# Side-chain replacements in a minibinder against a TIGR02453 family protein

The site on this TIGR02453 family protein from Eubacteriales posed a mixed chemical problem. Its aromatic rings lay among arginines, lysines, acidic residues and serine-bearing loops, so a binder had to cover nonpolar surface without stranding the polar groups beside it. All structures and binding effects described here were predicted by computation, and none was measured experimentally.

Target sequence: MFEGFDRSAIDFLWGIRLNNDKNWYESHKDEYRQNLAKPMKSLCDELFCDFYSEIGYETVSSVSRIVKDARFPHAYPYRDNYWFTFKETRKDWWIAPAFYFELSCEGWGYGISMWSASAGSMQRLRNAIDYDPKTFSGLVRAFDKQKIFTLEGDFYKRKKGEVSPLLDGWYNRKSISCTASFTYENETVFTNKLQPLILEGFRSLYPICRFIHNAINEE

Starting binder sequence: MRKEAKAFTQFREGLYAFLKKYFGIEAKDEDELFDKVEEASKDGEKAELLKDALDSFLFSSSSDDDDDF

Predicted structure:
Amino acid sequence: MFEGFDRSAIDFLWGIRLNNDKNWYESHKDEYRQNLAKPMKSLCDELFCDFYSEIGYETVSSVSRIVKDARFPHAYPYRDNYWFTFKETRKDWWIAPAFYFELSCEGWGYGISMWSASAGSMQRLRNAIDYDPKTFSGLVRAFDKQKIFTLEGDFYKRKKGEVSPLLDGWYNRKSISCTASFTYENETVFTNKLQPLILEGFRSLYPICRFIHNAINEE
Amino acid sequence: MRKEAKAFTQFREGLYAFLKKYFGIEAKDEDELFDKVEEASKDGEKAELLKDALDSFLFSSSSDDDDDF
């Protein structure tokens, strides 16, 4: 059962950033396993277990790897962050929103993002908004009431269409991300309150995710 | 604080590398990268190849990453 990350997890990320070589990694591998990898897997699995039945489409969880792929040259063979995602099972999962949680040296964060939104996926979203602007307006109003997540993503140089001021920032973005980021002054990450916090955040974002999923998948 | 998660940067690293390795496609920036990924992904076999490569590049396997633990 996940009880919170120990601060030694973050110490490991700083350590591997500052000593990015095999000898350091191998001599600290037990710290990695016990303080970072095992707790991250526990958090991911518990969250997925609690949240999976609420997702109305096929979704899988995946945890990142710390050792970079040796098949490609790297200046730094080890990552200095650690994360998981809940993503669609489709081949091109990156065109749709995926949930994530990440630890880095500087802080932690969670939310949803379209990892490589396509022009096609965004056009389908705009089409779905045009067809049912009332439903999407309700989702945006709910989002605007919460204070955890920030809507992110670049805008087009020229608007794709004219919609109400409420919807403009969603309709005319190249991509949609709703993210929350914290420094380690926010100590929730080191407590057993992290899991219910993320779960509630994912639940609050899910209606937007489902709307986008349905738009992309020709509901 | 960072503007975006490092995971997103790592994902894009994978896309750049695999487009070049498998399809000989280079992109000069993220906008071009995403356009070329979309075009390549219209071919179901190319999309599956990218997914398999990215999954291996980004994520631990439940059976295989124990070698690194």
């Amino acid at each position: 059962m996940f009880e919170g990350f120990d601060r030694s997890a973050i110490d490991f990320l700083w350590g591997i950033r500052l000593n990015n070589d095999k000898n350091w990694y191998e001599s600290h591998k037990d710290e990695y396993r016990q303080n970072l990898a095992k707790p991250m897997k526990s958090l991911c699995d518990e969250l997925f277990c609690d949240f999976y039945s609420e997702i109305g489409y096929e979704t899988v969880s995946s945890v990142s790897r710390i050792v970079k792929d040796a098949r490609f040259p790297h200046a730094y063979p080890y990552r200095d962050n650690y994360w998981f995602t809940f993503k669609e099972t489709r081949k091109d999962w990156w065109i749709a929103p995926a949930f994530y949680f990440e630890l880095s040296c500087e802080g932690w964060g969670y939310g949803i993002s379209m990892w490589s939104a396509s022009a096609g996926s965004m056009q389908r979203l705009r089409n779905a908004i045009d067809y049912d602007p009332k439903t999407f307006s309700g989702l945006v109003r709910a989002f605007d009431k919460q204070k955890i997540f920030t809507l992110e993503g670049d805008f087009y140089k020229r608007k794709k269409g004219e919609v109400s001021p409420l919807l403009d920032g969603w309709y005319n973005r190249k991509s949609i991300s709703c993210t929350a980021s914290f420094t380690y002054e926010n100590e929730t990450v080191f407590t057993n309150k992290l899991q219910p916090l993320i779960l509630e955040g994912f639940r609050s974002l899910y209606p937007i995710c489902r709307f986008i999923h349905n738009a992309i998948n020709e509901e | 604080m960072r503007k975006e998660a490092k995971a997103f940067t790592q994902f894009r690293e994978g896309l750049y590398a695999f487009l070049k390795k498998y399809f000989g496609i280079e992109a000069k920036d993220e906008d071009e990268l995403f356009d070329k990924v979309e075009e390549a992904s219209k071919d179901g076999e190319k999309a599956e190849l990218l997914k398999d490569a990215l999954d291996s590049f980004l994520f631990s396997s439940s059976s295989d990453d124990d070698d690194d633990f």

The binder had 69 residues, arranged in three helices and an acidic tail. Each mutant was made from the best design so far and compared with it.

## 1. A47G+L50I

A47G+L50I was a far poorer predicted binder than the starting design. In binder helix 3, Ala47 had rested against target Lys91 and Leu50 against target Trp94. The mutant could not be placed reliably, so its contacts were unknown. Glycine and β-branched isoleucine both favor helices less than the residues they replaced, which may have contributed.

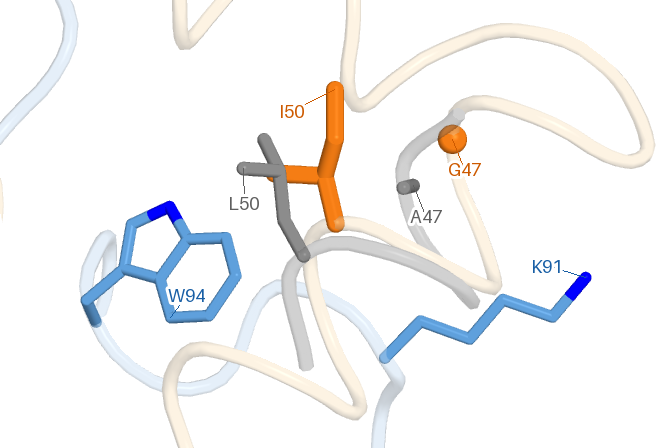
A47G+L50I laid onto the earlier pose, with old side chains gray, new ones orange, and target Lys91 and Trp94 blue. These views use one predicted model apiece and draw its polar contacts as dashes; the description keeps to bonds found in a majority of the models.

## 2. F8M+F57L

F8M+F57L gave a much poorer predicted binder. In binder helix 1, Met8 kept the phenylalanine's contacts with target Ser113 and Trp115 but lost Tyr100. In helix 3, Leu57 preserved the interactions with target Asp69 and Arg79 and added Phe72. Binder Gln10 also lost its hydrogen bond to target Trp83. Either aromatic ring may have supplied a fit that an aliphatic chain could not.

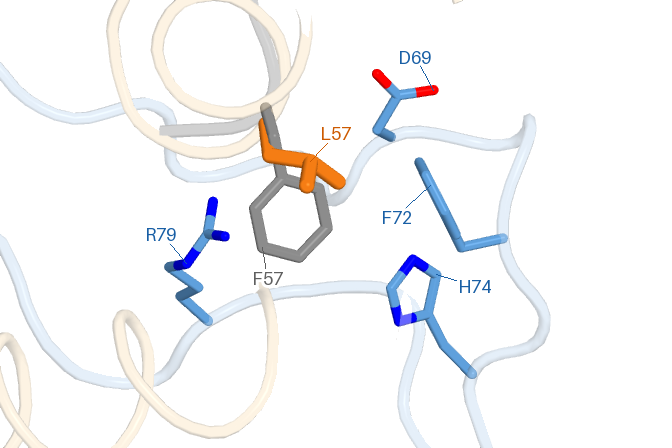
F57L with target Asp69, Phe72, His74 and Arg79.

## 3. A5Y+L15N

With A5Y+L15N, the design became a far poorer predicted binder. Binder Ala5 had only grazed target Tyr100 and Glu102, as binder Leu15 had target Ser116, and the mutant had no dependable pose. Such light contacts did not explain the loss, although asparagine may have destabilized helix 1.

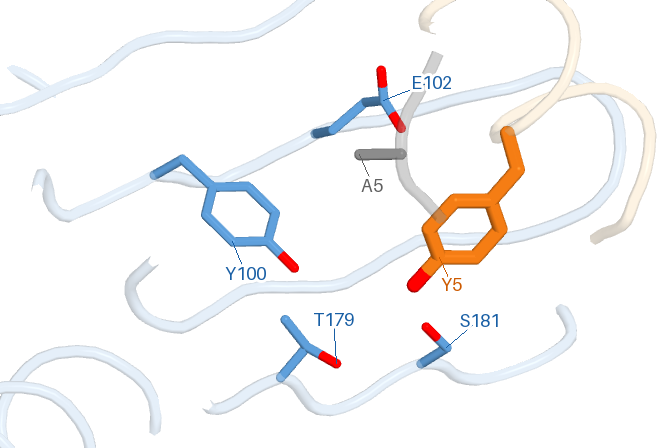
A5Y laid onto the earlier pose, with target Tyr100, Glu102, Thr179 and Ser181.

## 4. K6Q+Y22H

The K6Q+Y22H mutant was a much poorer predicted binder. In helix 1, Gln6 removed a positive charge near target Arg17, but reduced the salt bridge with target Asp80 to a hydrogen bond and lost its backbone bond to target Glu102. Binder His22, like the tyrosine, only brushed target Arg71. The salt bridge may have been worth more than the relief from repulsion.

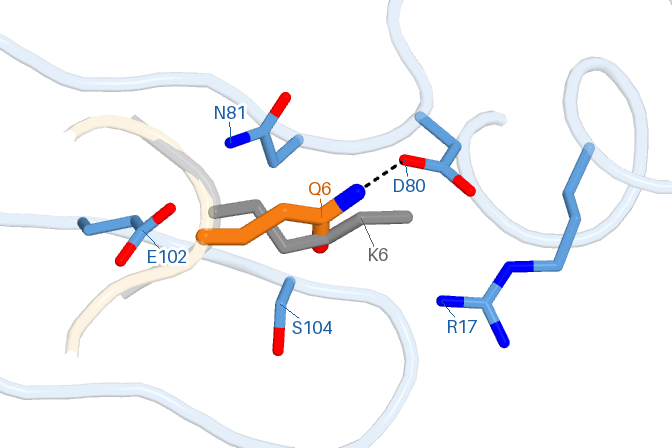
K6Q with target Arg17, Asp80, Asn81, Glu102 and Ser104.

## 5. S41W+E48D

S41W+E48D made a poorer predicted binder. In helix 2, Trp41 reached target Lys91, Asp92 and Trp94, well beyond the serine's slight contact, while binder Asp48 kept the salt bridge to Lys91. However, binder Val37 lost target Trp94, and binder Glu38 lost target Ser118 and Gly120. The bulky indole seemed to gain its contacts at its neighbors' expense.

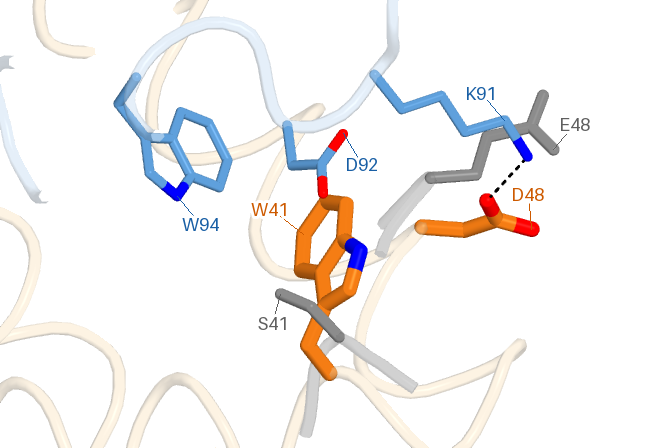
S41W+E48D with target Lys91, Asp92 and Trp94.

## 6. K6Q+F18Y

K6Q+F18Y produced a far poorer predicted binder. Binder Tyr18 stayed against target Phe72. This time binder Gln6 kept its backbone bond to target Glu102 and hydrogen-bonded to Glu106, but the Asp80 salt bridge was again absent. Both K6Q mutants also lost the bond between binder Gln10 and target Trp83. This implicated the loss of lysine, although K6Q was never tested alone.

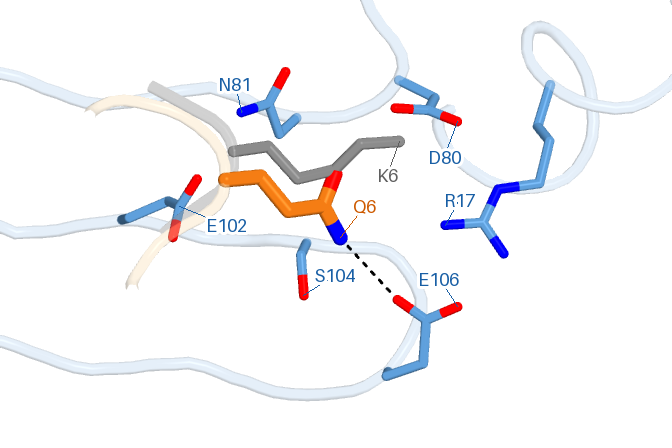
K6Q with target Arg17, Asp80, Asn81, Glu102, Ser104 and Glu106.

## 7. E48R+L50S

The replacements E48R+L50S left a much poorer predicted binder. Binder Arg48 put a positive charge where glutamate had paired with target Lys91, and binder Ser50 scarcely reached target Trp94, which the leucine had covered. Binder Val37 also left that ring. Losing charge pairing and nonpolar cover probably outweighed a new salt bridge from binder Asp55 to target Lys87.

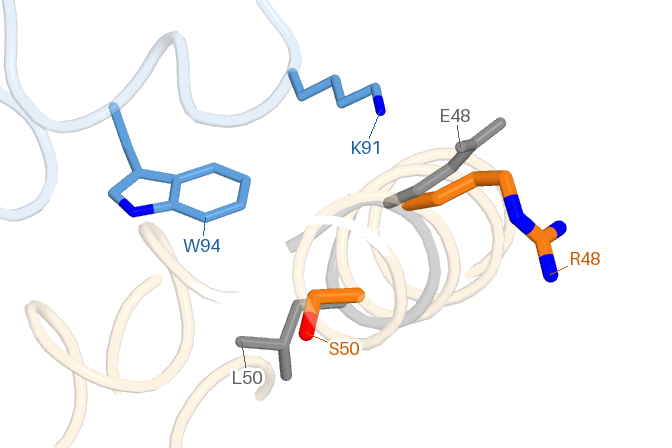
E48R+L50S with target Lys91 and Trp94.

## 8. A5E+S56H

A5E+S56H was a far poorer predicted binder, with no trustworthy placement on the target. In helix 3, Ser56 had hydrogen-bonded to target Arg71 and, through its backbone, to target Arg65. Histidine may have been too large there, or binder Glu5 may have been repelled by target Glu102.

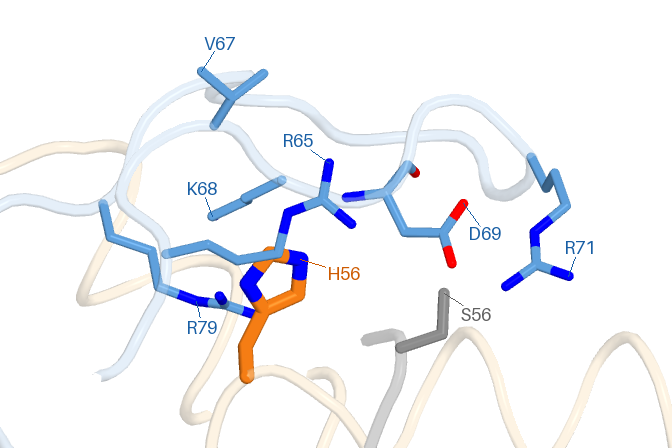
S56H laid onto the earlier pose, with target Arg65, Val67, Lys68, Asp69, Arg71 and Arg79.

## 9. L50A+F59L

L50A+F59L yielded a much poorer predicted binder. Just beyond helix 3, binder Phe59 had lain against target Ser62, Val63, Trp83, Thr85, Lys87 and Trp93. Neither Leu59 nor Ala50 held a stable contact with the target, and the binder shifted, bringing its Leu15 onto target Trp94. Shrinking both side chains probably removed anchors that had fixed the pose.

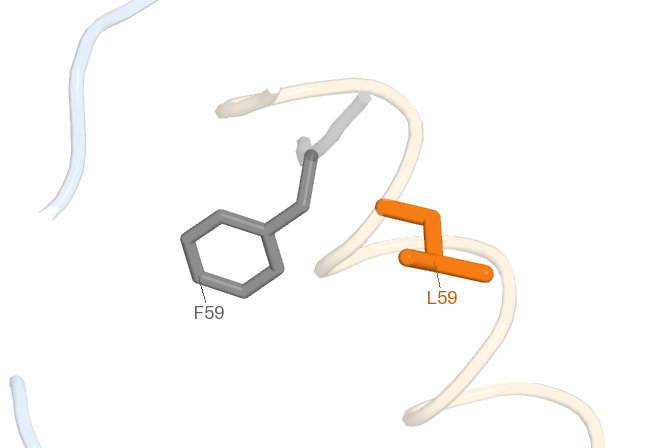
F59L with the old binder laid onto the new pose and no target residue near enough to draw.

## 10. A47L+S62E

A47L+S62E was a better predicted binder and became the best design so far. Where alanine had met only target Lys91, binder Leu47 also reached target Asp92 and Trp94, although binder Lys51 lost its contact with that ring. Binder position 62 made no lasting contact as either serine or glutamate. Added nonpolar packing by leucine was the likelier cause, but the replacements were not separated.

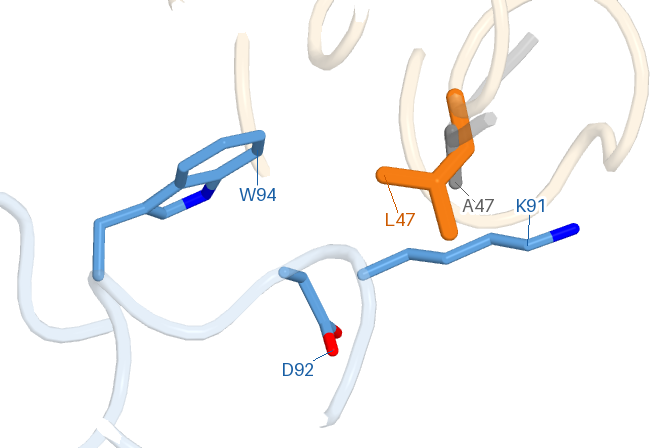
A47L with target Lys91, Asp92 and Trp94.

## 11. A17R+L58F

Added to the design carrying A47L+S62E, A17R+L58F gave a far poorer predicted binder that could not be positioned reliably. Binder Ala17 had touched target Phe72, while binder Leu58 had met target Trp83 and paired backbones with target Arg65. Phenylalanine may have crowded that junction, or arginine may have been unwelcome beside the target's basic loop.

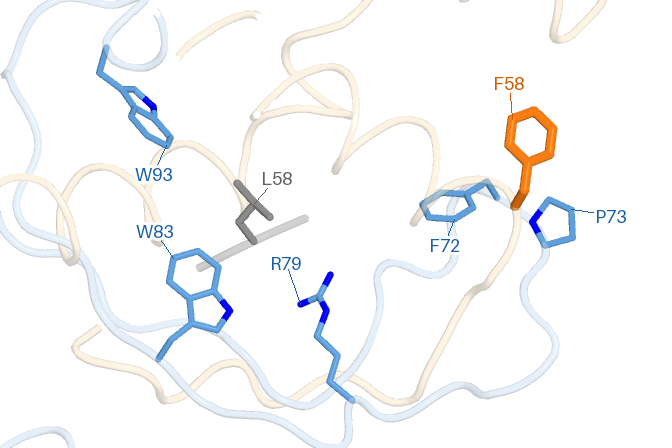
L58F laid onto the earlier pose, with target Phe72, Pro73, Arg79, Trp83 and Trp93.

## 12. L47E+S56N

With L47E+S56N, the design was a much poorer predicted binder, and its pose was uncertain. Binder Glu47 put a carboxylate where leucine had covered target Trp94, next to the acidic target Asp92, plausibly a poor exchange. Binder Asn56 might also have disturbed the backbone bond to target Arg65.

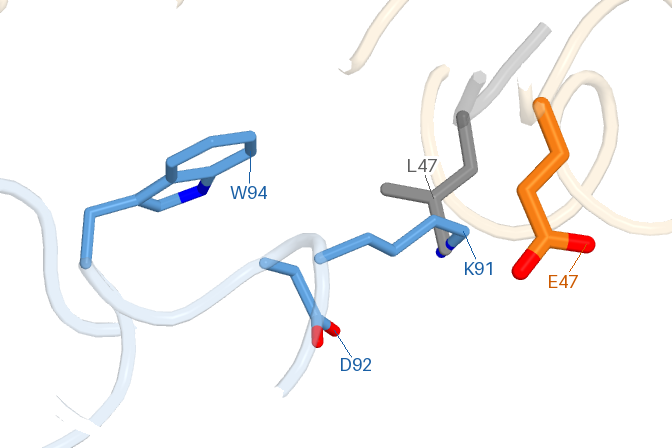
L47E with target Lys91, Asp92 and Trp94.

## 13. D65Y+D67Y

D65Y+D67Y was neither a better nor a poorer predicted binder and was not kept. In the binder's tail, Tyr65 skimmed target Val63 and Tyr82 instead of Lys41, and position 67 remained in marginal contact with target Arg33. These positions appeared too loosely engaged for charge or aromatic surface to matter much.

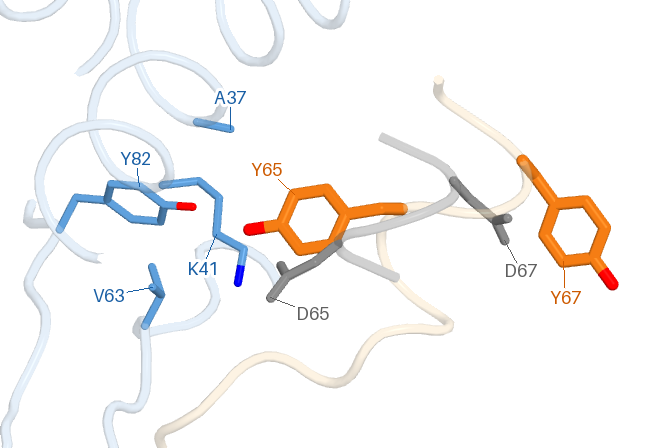
D65Y+D67Y with target Ala37, Lys41, Val63 and Tyr82.

## 14. Q10D+F34N

Q10D+F34N made a better predicted binder, and both replacements were carried forward. In helix 1, Asp10 retained the glutamine's hydrogen bonds to target Asn81 and Trp83 and added a salt bridge to target Arg79. In helix 2, Asn34 stayed against target Ser116 and formed a hydrogen bond that the phenyl ring could not. Each seemed to give a polar target group a more suitable partner, though their shares of the gain were unknown.

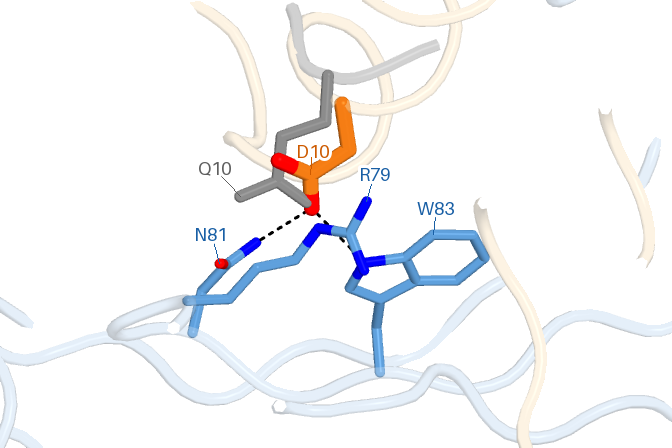
Q10D with target Arg79, Asn81 and Trp83.

## 15. F18V+E38Q

As a predicted binder, F18V+E38Q was about equal to the best design so far, which stood. Binder Val18 kept target Phe72 but lost Arg71, while binder Tyr22 gained contact with Phe72. Binder Gln38 still bonded to the backbone of target Ala119, though no longer to Gly120. Neither the ring at 18 nor the charge at 38 appeared essential.

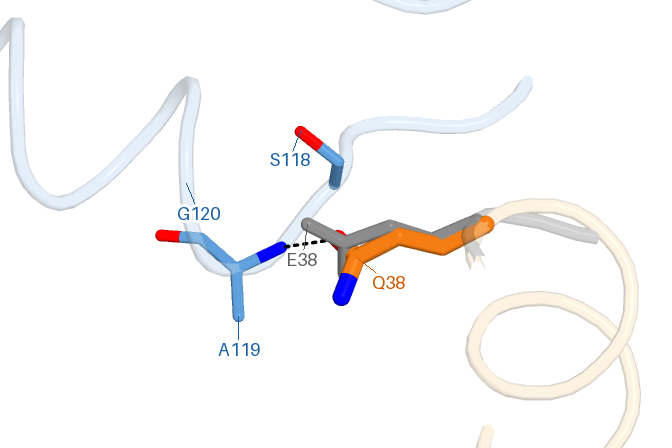
E38Q with target Ser118, Ala119 and Gly120.

## 16. S41A+E48D

S41A+E48D gave a comparable predicted binder and was not adopted. Binder Ala41 gave up a faint contact with target Trp94, and binder Asp48 kept the salt bridge to target Lys91 without the glutamate's packing. This suggested that tryptophan had been the liability in mutant 5, although the parent designs differed.

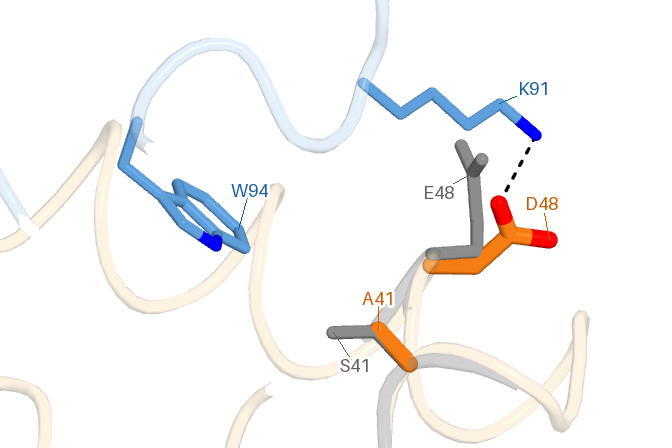
S41A+E48D with target Lys91 and Trp94.

## 17. S56D+L58E

The S56D+L58E mutant was a far poorer predicted binder. Both binder positions lost their backbone bonds to target Arg65, and target Trp83 lost its contact with binder Leu58 and its hydrogen bond with binder Asp10. Despite the nearby arginines, neither new carboxylate formed a salt bridge. This stretch apparently depended on backbone geometry and nonpolar fit more than on opposite charge.

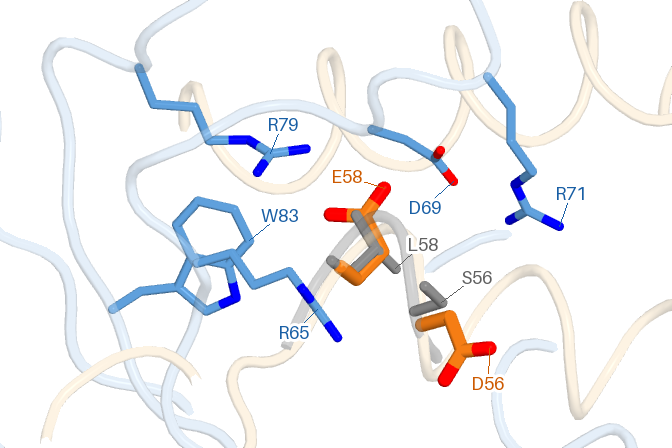
S56D+L58E with target Arg65, Asp69, Arg71, Arg79 and Trp83.

## 18. A17F+F69K

A17F+F69K left an essentially unchanged predicted binder and was not retained. Binder Phe17 extended the alanine's contact with target Phe72 to Arg71 and Pro73, while binder Lys69 lost the terminal phenylalanine's contact with target Arg65. The effects may have canceled, or both may have been small.

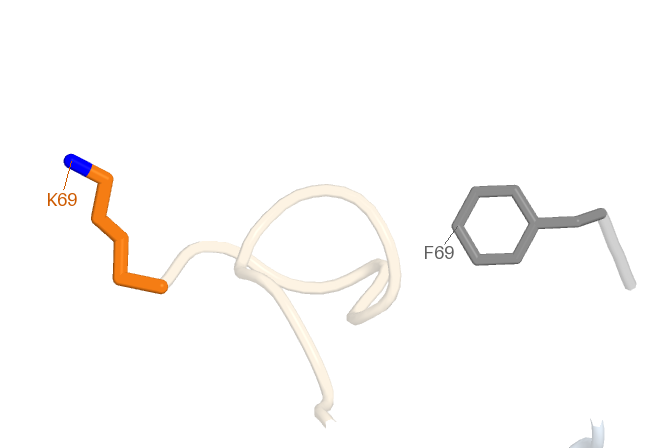
F69K with the old binder laid onto the new pose and no target residue near enough to draw.

## The best design and what the predictions favored

Mutant 14, carrying Q10D+F34N+A47L+S62E, was the best overall and a far better predicted binder than the starting design. Its interface was modelled with confidence.

Final binder sequence: MRKEAKAFTDFREGLYAFLKKYFGIEAKDEDELNDKVEEASKDGEKLELLKDALDSFLFSSESDDDDDF

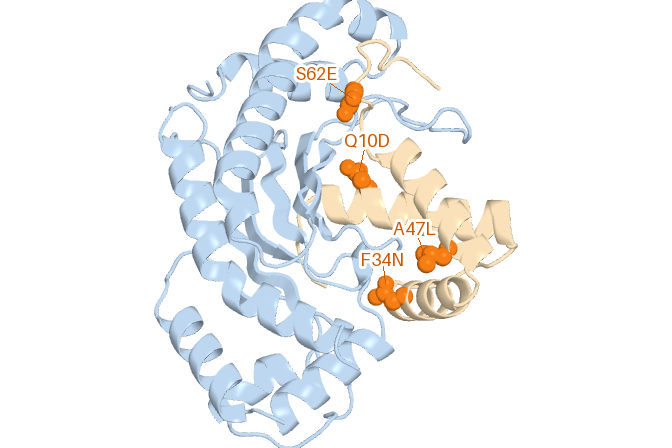
The final complex, with the target pale blue, the binder pale orange and the Q10D+F34N+A47L+S62E side chains as orange spheres.

The predictions favored a binder that covered the target's aromatic residues with well-fitted nonpolar side chains. Binder Phe8 and Phe11 lay over the target patch of Tyr100, Trp115, Trp93 and Trp94. Binder Val37, Leu47, Leu50 and Leu54 gathered around target Trp94, and binder Leu58 and Phe59 met target Trp83. Beside them, the backbone of binder Ser56, Leu58 and Ser60 bonded to target Arg65 and Val63.

Around this core, the favored polar residues had specific partners: binder Lys6 with target Asp80, Asp10 with target Arg79, Asn34 with target Ser116, and either acid at binder position 48 with target Lys91. The tail tolerated varied chemistry, and binder positions 18 and 38 accepted valine and glutamine.

Because replacements came in pairs, the features to avoid remained inferences. The predictions disfavored mutants that removed the binder's rings at 8 or 59, replaced Leu50, Ser56 or Leu58, neutralized Lys6, reversed the charge at 48, or placed glycine or glutamate at 47 or tryptophan at 41. Added bulk or charge was favored where it met a suitable partner and left the surrounding interface largely intact.